# Substitutions in a nanobody modelled against the toxin RelE

The target was the addiction module toxin RelE from Coriobacteriaceae.

Target sequence: MHRYEILATRRFEDDLDTALSWRLREVGRSSAARLYSTYLSKLDTLETFPLLGGRVEGSEYRCTAIGGYIAVYSVDEAARVVTLMRLFHMSADWRARLLADEIEDRPN

Starting nanobody, numbered sequentially along its chain: QLQLVESGGGLVQAGGSMRLSCAASGSISGAFMGWHRQAPGKQRELVAAITKTTTAYDDSVKGRFTISRDNTKNTVYLQMNSLKVEDTAVYYCARPPSSTVGFGYWGQGTQVTVSS

Modelled complex:
Amino acid sequence: MHRYEILATRRFEDDLDTALSWRLREVGRSSAARLYSTYLSKLDTLETFPLLGGRVEGSEYRCTAIGGYIAVYSVDEAARVVTLMRLFHMSADWRARLLADEIEDRPN
Amino acid sequence: QLQLVESGGGLVQAGGSMRLSCAASGSISGAFMGWHRQAPGKQRELVAAITKTTTAYDDSVKGRFTISRDNTKNTVYLQMNSLKVEDTAVYYCARPPSSTVGFGYWGQGTQVTVSS
């Protein structure tokens, strides 16, 4: 089995820490633990099936759900590396709108 | 290459206490670290996690177990109090990928046996 290596950016780590802290404050310890367990399970999946997430429109990134959040990641197939870039609270419209704003900001 | 070595397991009577240690071969400052356990015939499950700003615990150990970290010794601890027979398992220390360590790491585990 040819597993991919998983990297996480500092920004992803901060996003995850923010998500876990919010869960702990607003829901409870078991909710934070379940999110963390879901995250670890997703890492296992991405190591084997890095292309399972849908493409993020207008980019090279892919995305996949992690317990009420969207993880944005990139895949380098030649190096066999997955890089976790961001973790957003679940909002397909919000996320799609953000990417559209980035595209519109580009000069012609 | 980061190595994680668990220690402190053994035999303990129900109601007793035990502290597990996870010694890392490199810095764990700011790292996400976790303790997991696997009982015979069961899947490995998260017990406790520690992040930069918070801790998280499975409901089965709430109020009985405490995860902590000593960055100067590169060591993560699991203090286990009021132990029950159902806490019997192999306990594993783990580190998921991070910005300073690009790969996940697991220790080899330490056996905890709680007798009645």

Every statement about binding was inferred from predicted structures, and nothing was measured.

## Design 1: T54→Y

T54, in the binder's CDR2, only grazed the target's helical residues L20, S21 and L24. Replacing it with tyrosine was predicted to weaken affinity for the target. The variant could not be placed on RelE with confidence, so its contacts were unknown, but the ring may have been too large for the space beside the helix. The starting nanobody remained the parent sequence.

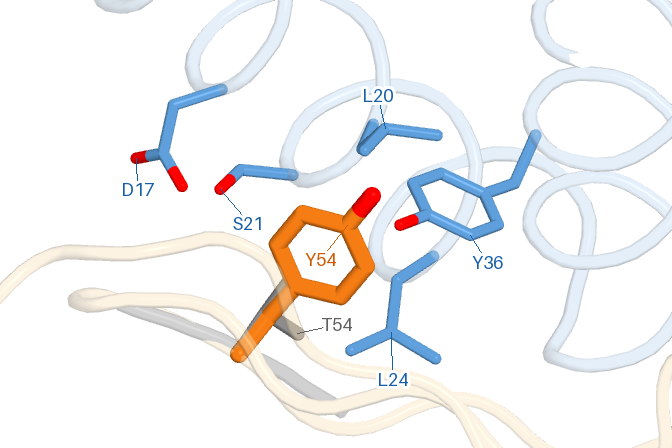
T54→Y laid onto the parent's pose, with the old side chain in gray, the new one in orange, and target residues D17, L20, S21, L24 and Y36 in blue. These views use one predicted model apiece and draw its polar contacts as dashes; the text goes by what most predictions agree on, which may be fewer bonds.

## Design 2: K52→A

The binder's K52, also in CDR2, formed a salt bridge with target D14 and a hydrogen bond from its backbone to target D17. In the prediction, K52→A rendered the nanobody a less potent binder. No reliable pose emerged. Alanine could in principle have kept the backbone bond, so the likelier cost was the loss of a positive charge facing an acidic stretch of helix.

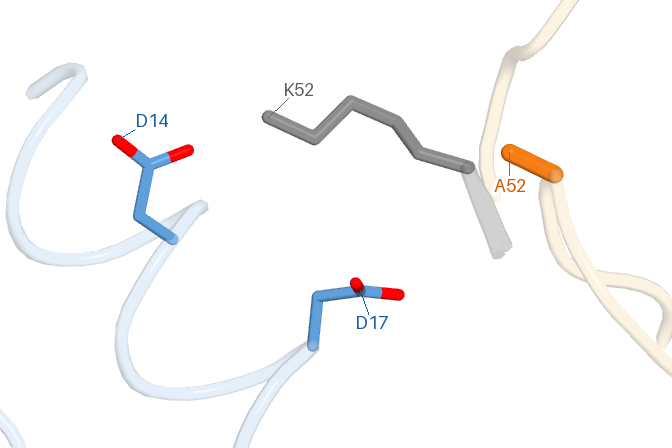
K52→A beside target residues D14 and D17.

## Design 3: T53→V

T53 of the binder's CDR2 lay against target D17 and made hydrogen bonds to both D17 and S21. The T53→V variant seemed, as modelled, to bind less strongly than the parent sequence, and its position on the target was uncertain. Valine has nearly the shape of threonine but carries a methyl in place of the hydroxyl, which suggested that hydrogen bonding was what mattered here.

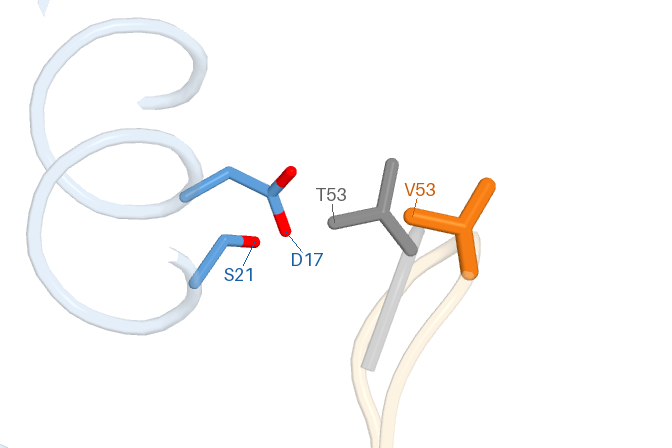
T53→V laid onto the parent's pose, with target residues D17 and S21.

## Design 4: M33→L

M33, in the binder's CDR1, made only marginal contact with target Y36. Its replacement by leucine appeared to leave predicted affinity intact. L33 was just as peripheral, although binder T54 now rested against target S21. Exchanging one hydrophobic side chain for another probably mattered little at a position so loosely engaged, and the substitution was not carried forward.

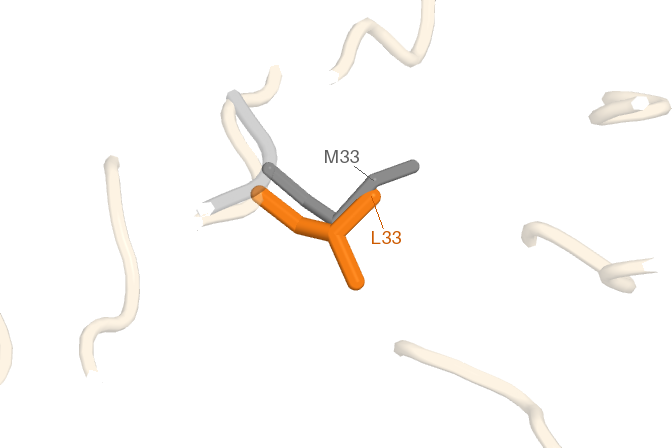
M33→L, with no target residue near enough to be drawn.

## Design 5: F32→Y

F32 of the binder's CDR1 nestled among target E13, L16, D17 and Y36. When the F32→Y variant was compared with the parent sequence, its predicted binding was judged worse. It yielded no trustworthy arrangement of the complex. Tyrosine adds only a hydroxyl, so the site may have lacked either room for that group or a suitably placed partner for it.

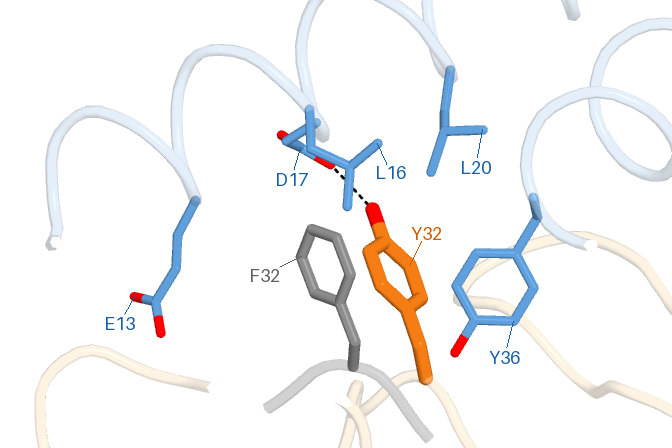
F32→Y among target residues E13, L16, D17, L20 and Y36.

## Design 6: Y57→R

The binder's Y57, in CDR2, leaned on target R29. The computed verdict on changing it to arginine was a loss of binding, and no dependable pose was available to inspect. A plausible reading was that an aromatic contact had given way to repulsion between two positive side chains.

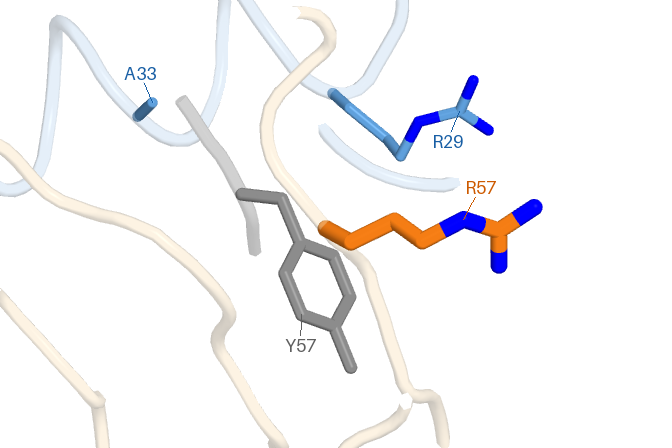
Y57→R near target residues R29 and A33.

## Design 7: T51→I

T51, in the binder's CDR2, made a hydrogen bond to target D17. Isoleucine at this position was predicted to weaken affinity. The variant's contacts could not be assigned with confidence, but the isoleucine side chain is larger and cannot donate a hydrogen bond, and either property could have suited the neighbouring carboxylate poorly.

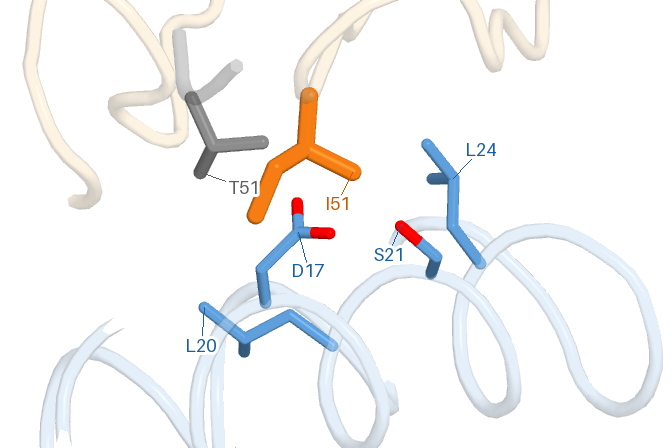
T51→I with target residues D17, L20, S21 and L24.

## Design 8: T51→R

The same binder threonine, a hydrogen-bond partner of target D17, was next replaced by arginine. T51→R made the modelled nanobody less potent at binding RelE, again without a well-defined pose. Opposite charge alone was apparently insufficient. Together with the isoleucine result, this suggested that position 51 needed a side chain both compact and polar.

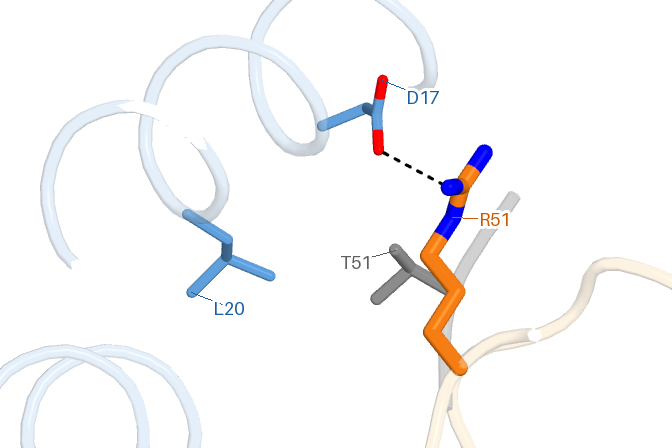
T51→R beside target residues D17 and L20.

## Design 9: S99→N

S99, in the binder's CDR3, paired backbone to backbone with target strand residue A8 and also made hydrogen bonds to target E13. The S99→N variant seemed in the prediction to bind about as strongly as the parent sequence. N99 kept the A8 pairing, lost the E13 bonds and lay against target T9. The backbone pairing, open to either residue, may have mattered more than the side chain. Serine was retained.

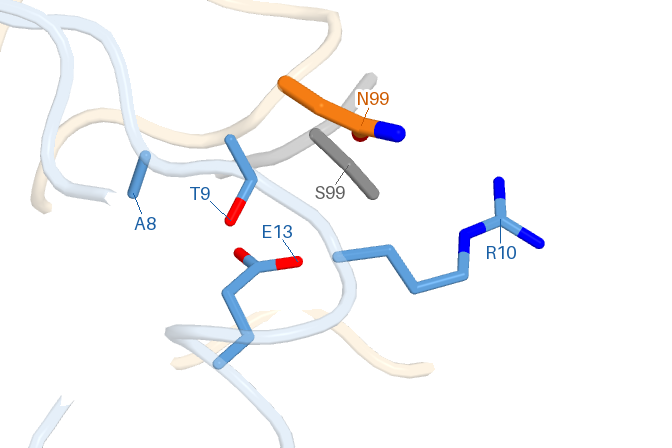
S99→N with target residues A8, T9, R10 and E13.

## Design 10: A56→V

A56 of the binder's CDR2 sat against A32 and A33 on a target helix. Its replacement by valine appeared to enhance predicted affinity greatly. V56 kept the contact with target A32 and engaged Y36 in place of A33. Its extra methyl groups probably filled space beside the aromatic ring, burying more nonpolar surface without crowding the helix. This variant became the parent sequence.

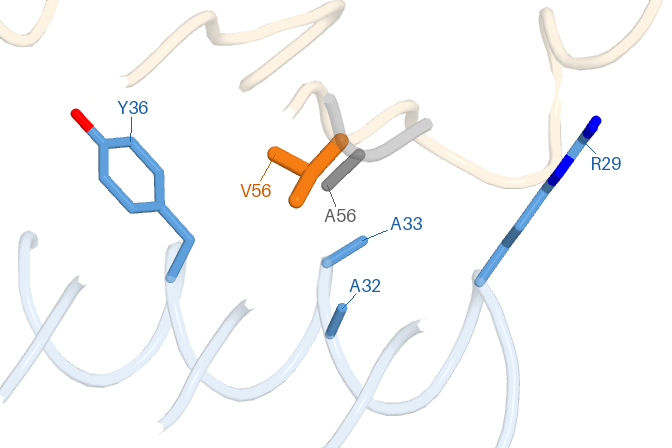
A56→V against target residues R29, A32, A33 and Y36.

## Design 11: A49→W

The binder's A49, in CDR2, also touched target Y36. The A49→W variant was set against the new parent sequence, and its computed binding was judged far worse.

W49 reached target A32, A33 and Y36, and binder F32, P97 and F103 gained contacts with target L20, A8 and I6, respectively. However, packing was lost between binder V56 and target A32, binder F32 and target E13, and binder T53 and target D17. The large indole probably acted as a wedge, creating new contacts by shifting residues that had already fitted well.

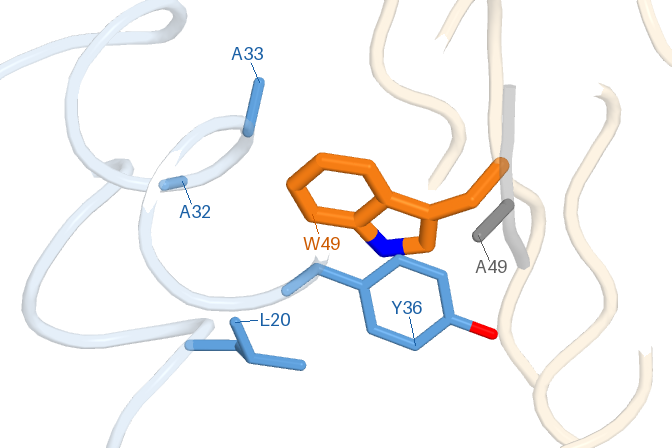
A49→W with target residues L20, A32, A33 and Y36.

## Design 12: P96→D

P96, in the binder's CDR3, lay at the fringe of target Y36, Y39, L40 and L43. The prediction for P96→D was essentially no change in binding. D96 made a hydrogen bond to target Y36 and rested on L40, while binder S99 lost its backbone pairing with target A8. These gains and losses may have cancelled, and the parent sequence stayed as it was.

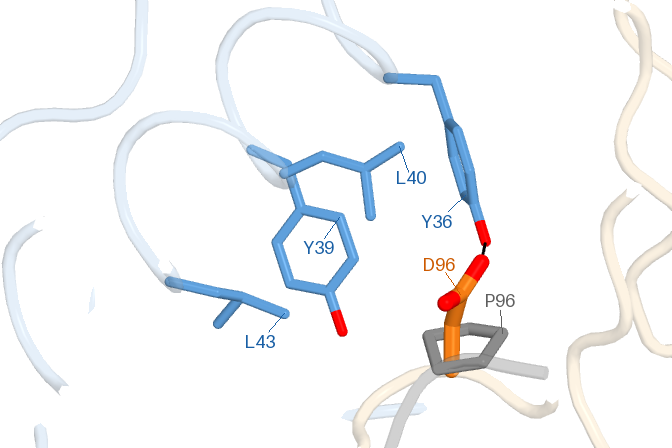
P96→D facing target residues Y36, Y39, L40 and L43.

## Design 13: P97→L

The next CDR3 residue of the binder, P97, fitted against target strand residues I6 and L7 and helix residue L43. Leucine here was predicted to weaken affinity. Despite its size, L97 only skimmed the target, and binder S99 lost its backbone bond to target A8. A new salt bridge from binder R95 to target E13 and a contact from binder P96 to target L40 did not compensate. The rigid proline ring had probably both fitted the hydrophobic patch and shaped the loop.

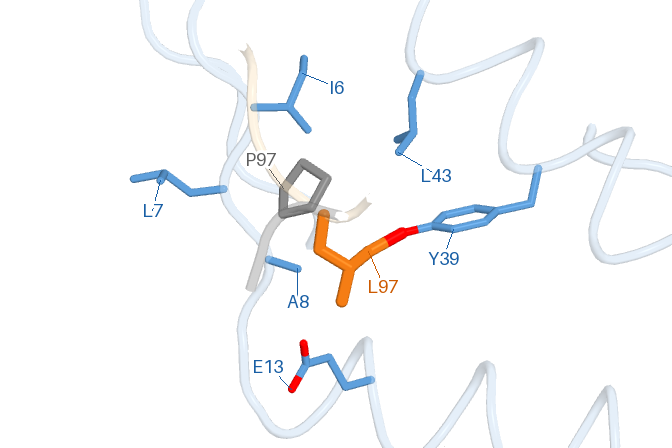
P97→L among target residues I6, L7, A8, E13, Y39 and L43.

## Design 14: F103→S

F103 of the binder's CDR3 rested on target strand residue E5. According to the prediction, F103→S rendered the nanobody a more potent binder. S103 lay against target I6, paired with it backbone to backbone, and made further hydrogen bonds to the I6 backbone and to target E47. The smaller residue probably let the loop approach the strand, where a hydroxyl could satisfy polar groups that a phenyl ring could not. The substitution joined A56→V in the parent sequence.

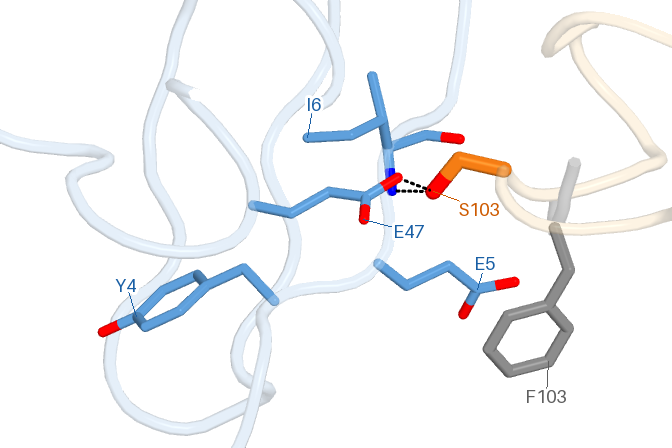
F103→S with target residues Y4, E5, I6 and E47.

## Design 15: P96→Y

In this parent sequence, the binder's CDR3 residue P96 merely brushed target Y36 and Y39. The P96→Y variant seemed, as modelled, to bind more strongly. Y96 settled against target Y36 and L40, although binder F32 lost its contact with target D17 and binder T53 its hydrogen bond to target S21. The ring probably covered hydrophobic helix surface more fully than proline, or than aspartate had in the previous parent. The substitution was carried forward.

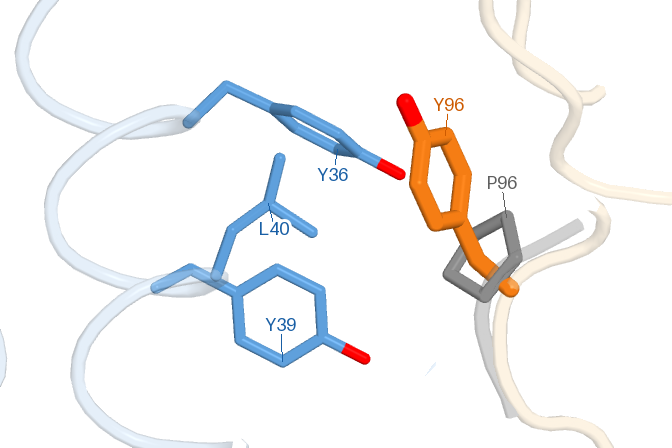
P96→Y beside target residues Y36, Y39 and L40.

## Design 16: S98→K

S98, in the binder's CDR3, shared a backbone hydrogen bond with target A8. The computed result for S98→K was a loss of binding.

K98 kept that bond, added another to the backbone of target I6, lay along E5 and L7, and formed a salt bridge with E5. Binder F32 and T53 recovered their contacts with target D17 and S21. Meanwhile, binder Y96 shifted from target Y36 to L43, binder P97 left target L7, and binder S99 lost its pairing with target A8. Disturbance of CDR3 may have outweighed the gains, but the contacts did not clearly explain the result.

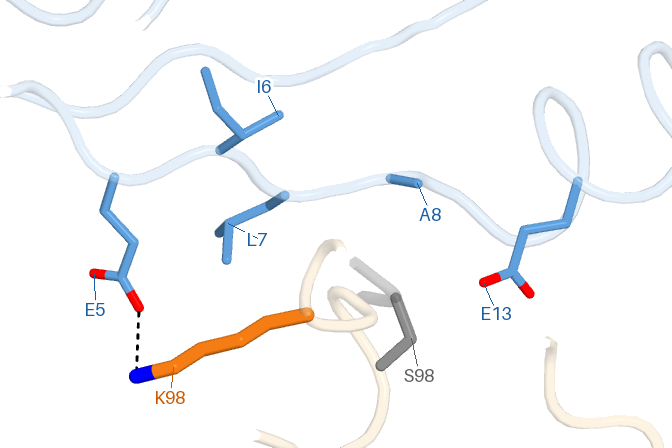
S98→K with target residues E5, I6, L7, A8 and E13.

## Design 17: T54→F

The binder's CDR2 residue T54 now made glancing contact with target D17, L20 and L24. Its replacement by phenylalanine appeared to diminish predicted affinity sharply. F54 pressed against target L20, S21 and L24, and binder F32 regained target D17, but binder V56 lost its contact with target Y36. Along with the earlier tyrosine result, this suggested that an aromatic ring at position 54 could be accommodated only by unseating CDR2.

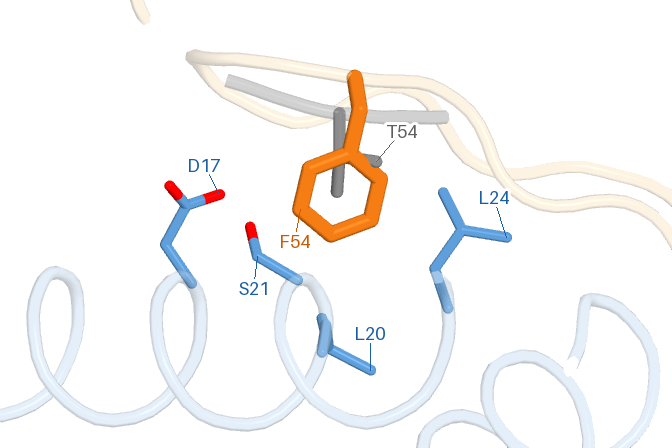
T54→F near target residues D17, L20, S21 and L24.

## Design 18: S98→D

The binder's S98, backbone-bonded to target A8, was changed to aspartate. The variant was compared with the parent sequence, and its predicted binding was judged about equivalent. D98 preserved the A8 bond while bringing its negative charge close to target E13. Any repulsion seemed tolerable, perhaps because the short side chain, unlike lysine, left the neighbouring CDR3 contacts undisturbed. The substitution was not kept.

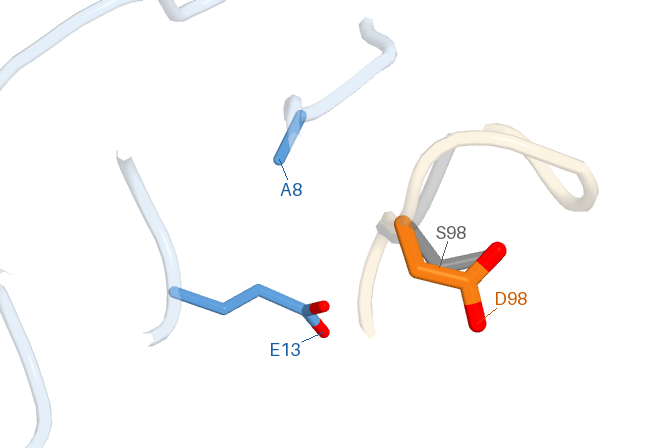
S98→D beside target residues A8 and E13.

## The final sequence and what the predictions favored

The best-ranked design was design 15, which carried A56→V/P96→Y/F103→S. It was predicted to bind far better than the starting nanobody, and its interface was modelled with confidence.

Final sequence: QLQLVESGGGLVQAGGSMRLSCAASGSISGAFMGWHRQAPGKQRELVAAITKTTTVYDDSVKGRFTISRDNTKNTVYLQMNSLKVEDTAVYYCARYPSSTVGSGYWGQGTQVTVSS

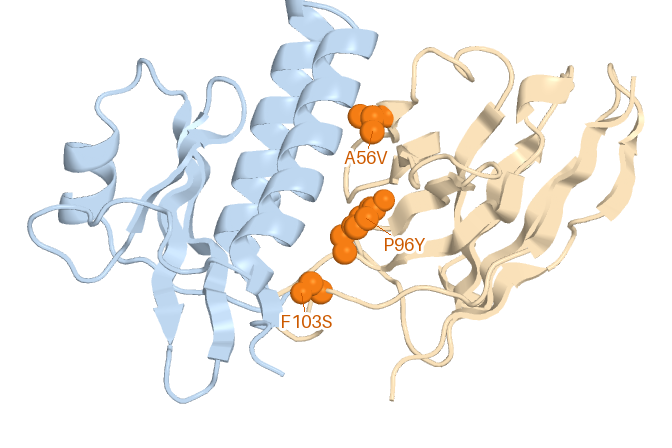
The whole final complex, with the target in pale blue, the binder in pale orange, and the side chains from A56→V/P96→Y/F103→S as orange spheres.

Along the target's acidic helix, the predictions favored compact hydrogen-bond donors and a complementary charge: binder T51 and T53 for target D17, and binder K52 for target D14. Beside them, phenylalanine was preferred to tyrosine at binder position 32, against target E13 and L16.

Around target A32, Y36 and L40, they favored hydrophobic side chains matched to the available space: alanine at binder position 49, valine at 56 and tyrosine at 96. The binder's framework also took part, with L46 against target Y36 and L40, D59 bonded to target S30 and K62 against target R29, although these positions were never varied.

At the target's strand, they favored a CDR3 able to pair through its backbone, with S98 and S99 meeting target A8, P97 seated on target I6, L7 and L43, and a small hydroxyl-bearing residue at 103 reaching target I6 and E47. Leucine at binder position 33, aspartate at 98 and asparagine at 99 were tolerated without predicted benefit.

In the binder, the predictions disfavored aromatic bulk at 49 or 54, removal of the polar groups at 51 to 53, leucine in place of P97, and long cationic side chains at 57 or 98. Several of these substitutions added contacts of their own yet lowered predicted affinity, so the modelled preference was for side chains that fitted their own site while leaving their neighbours seated.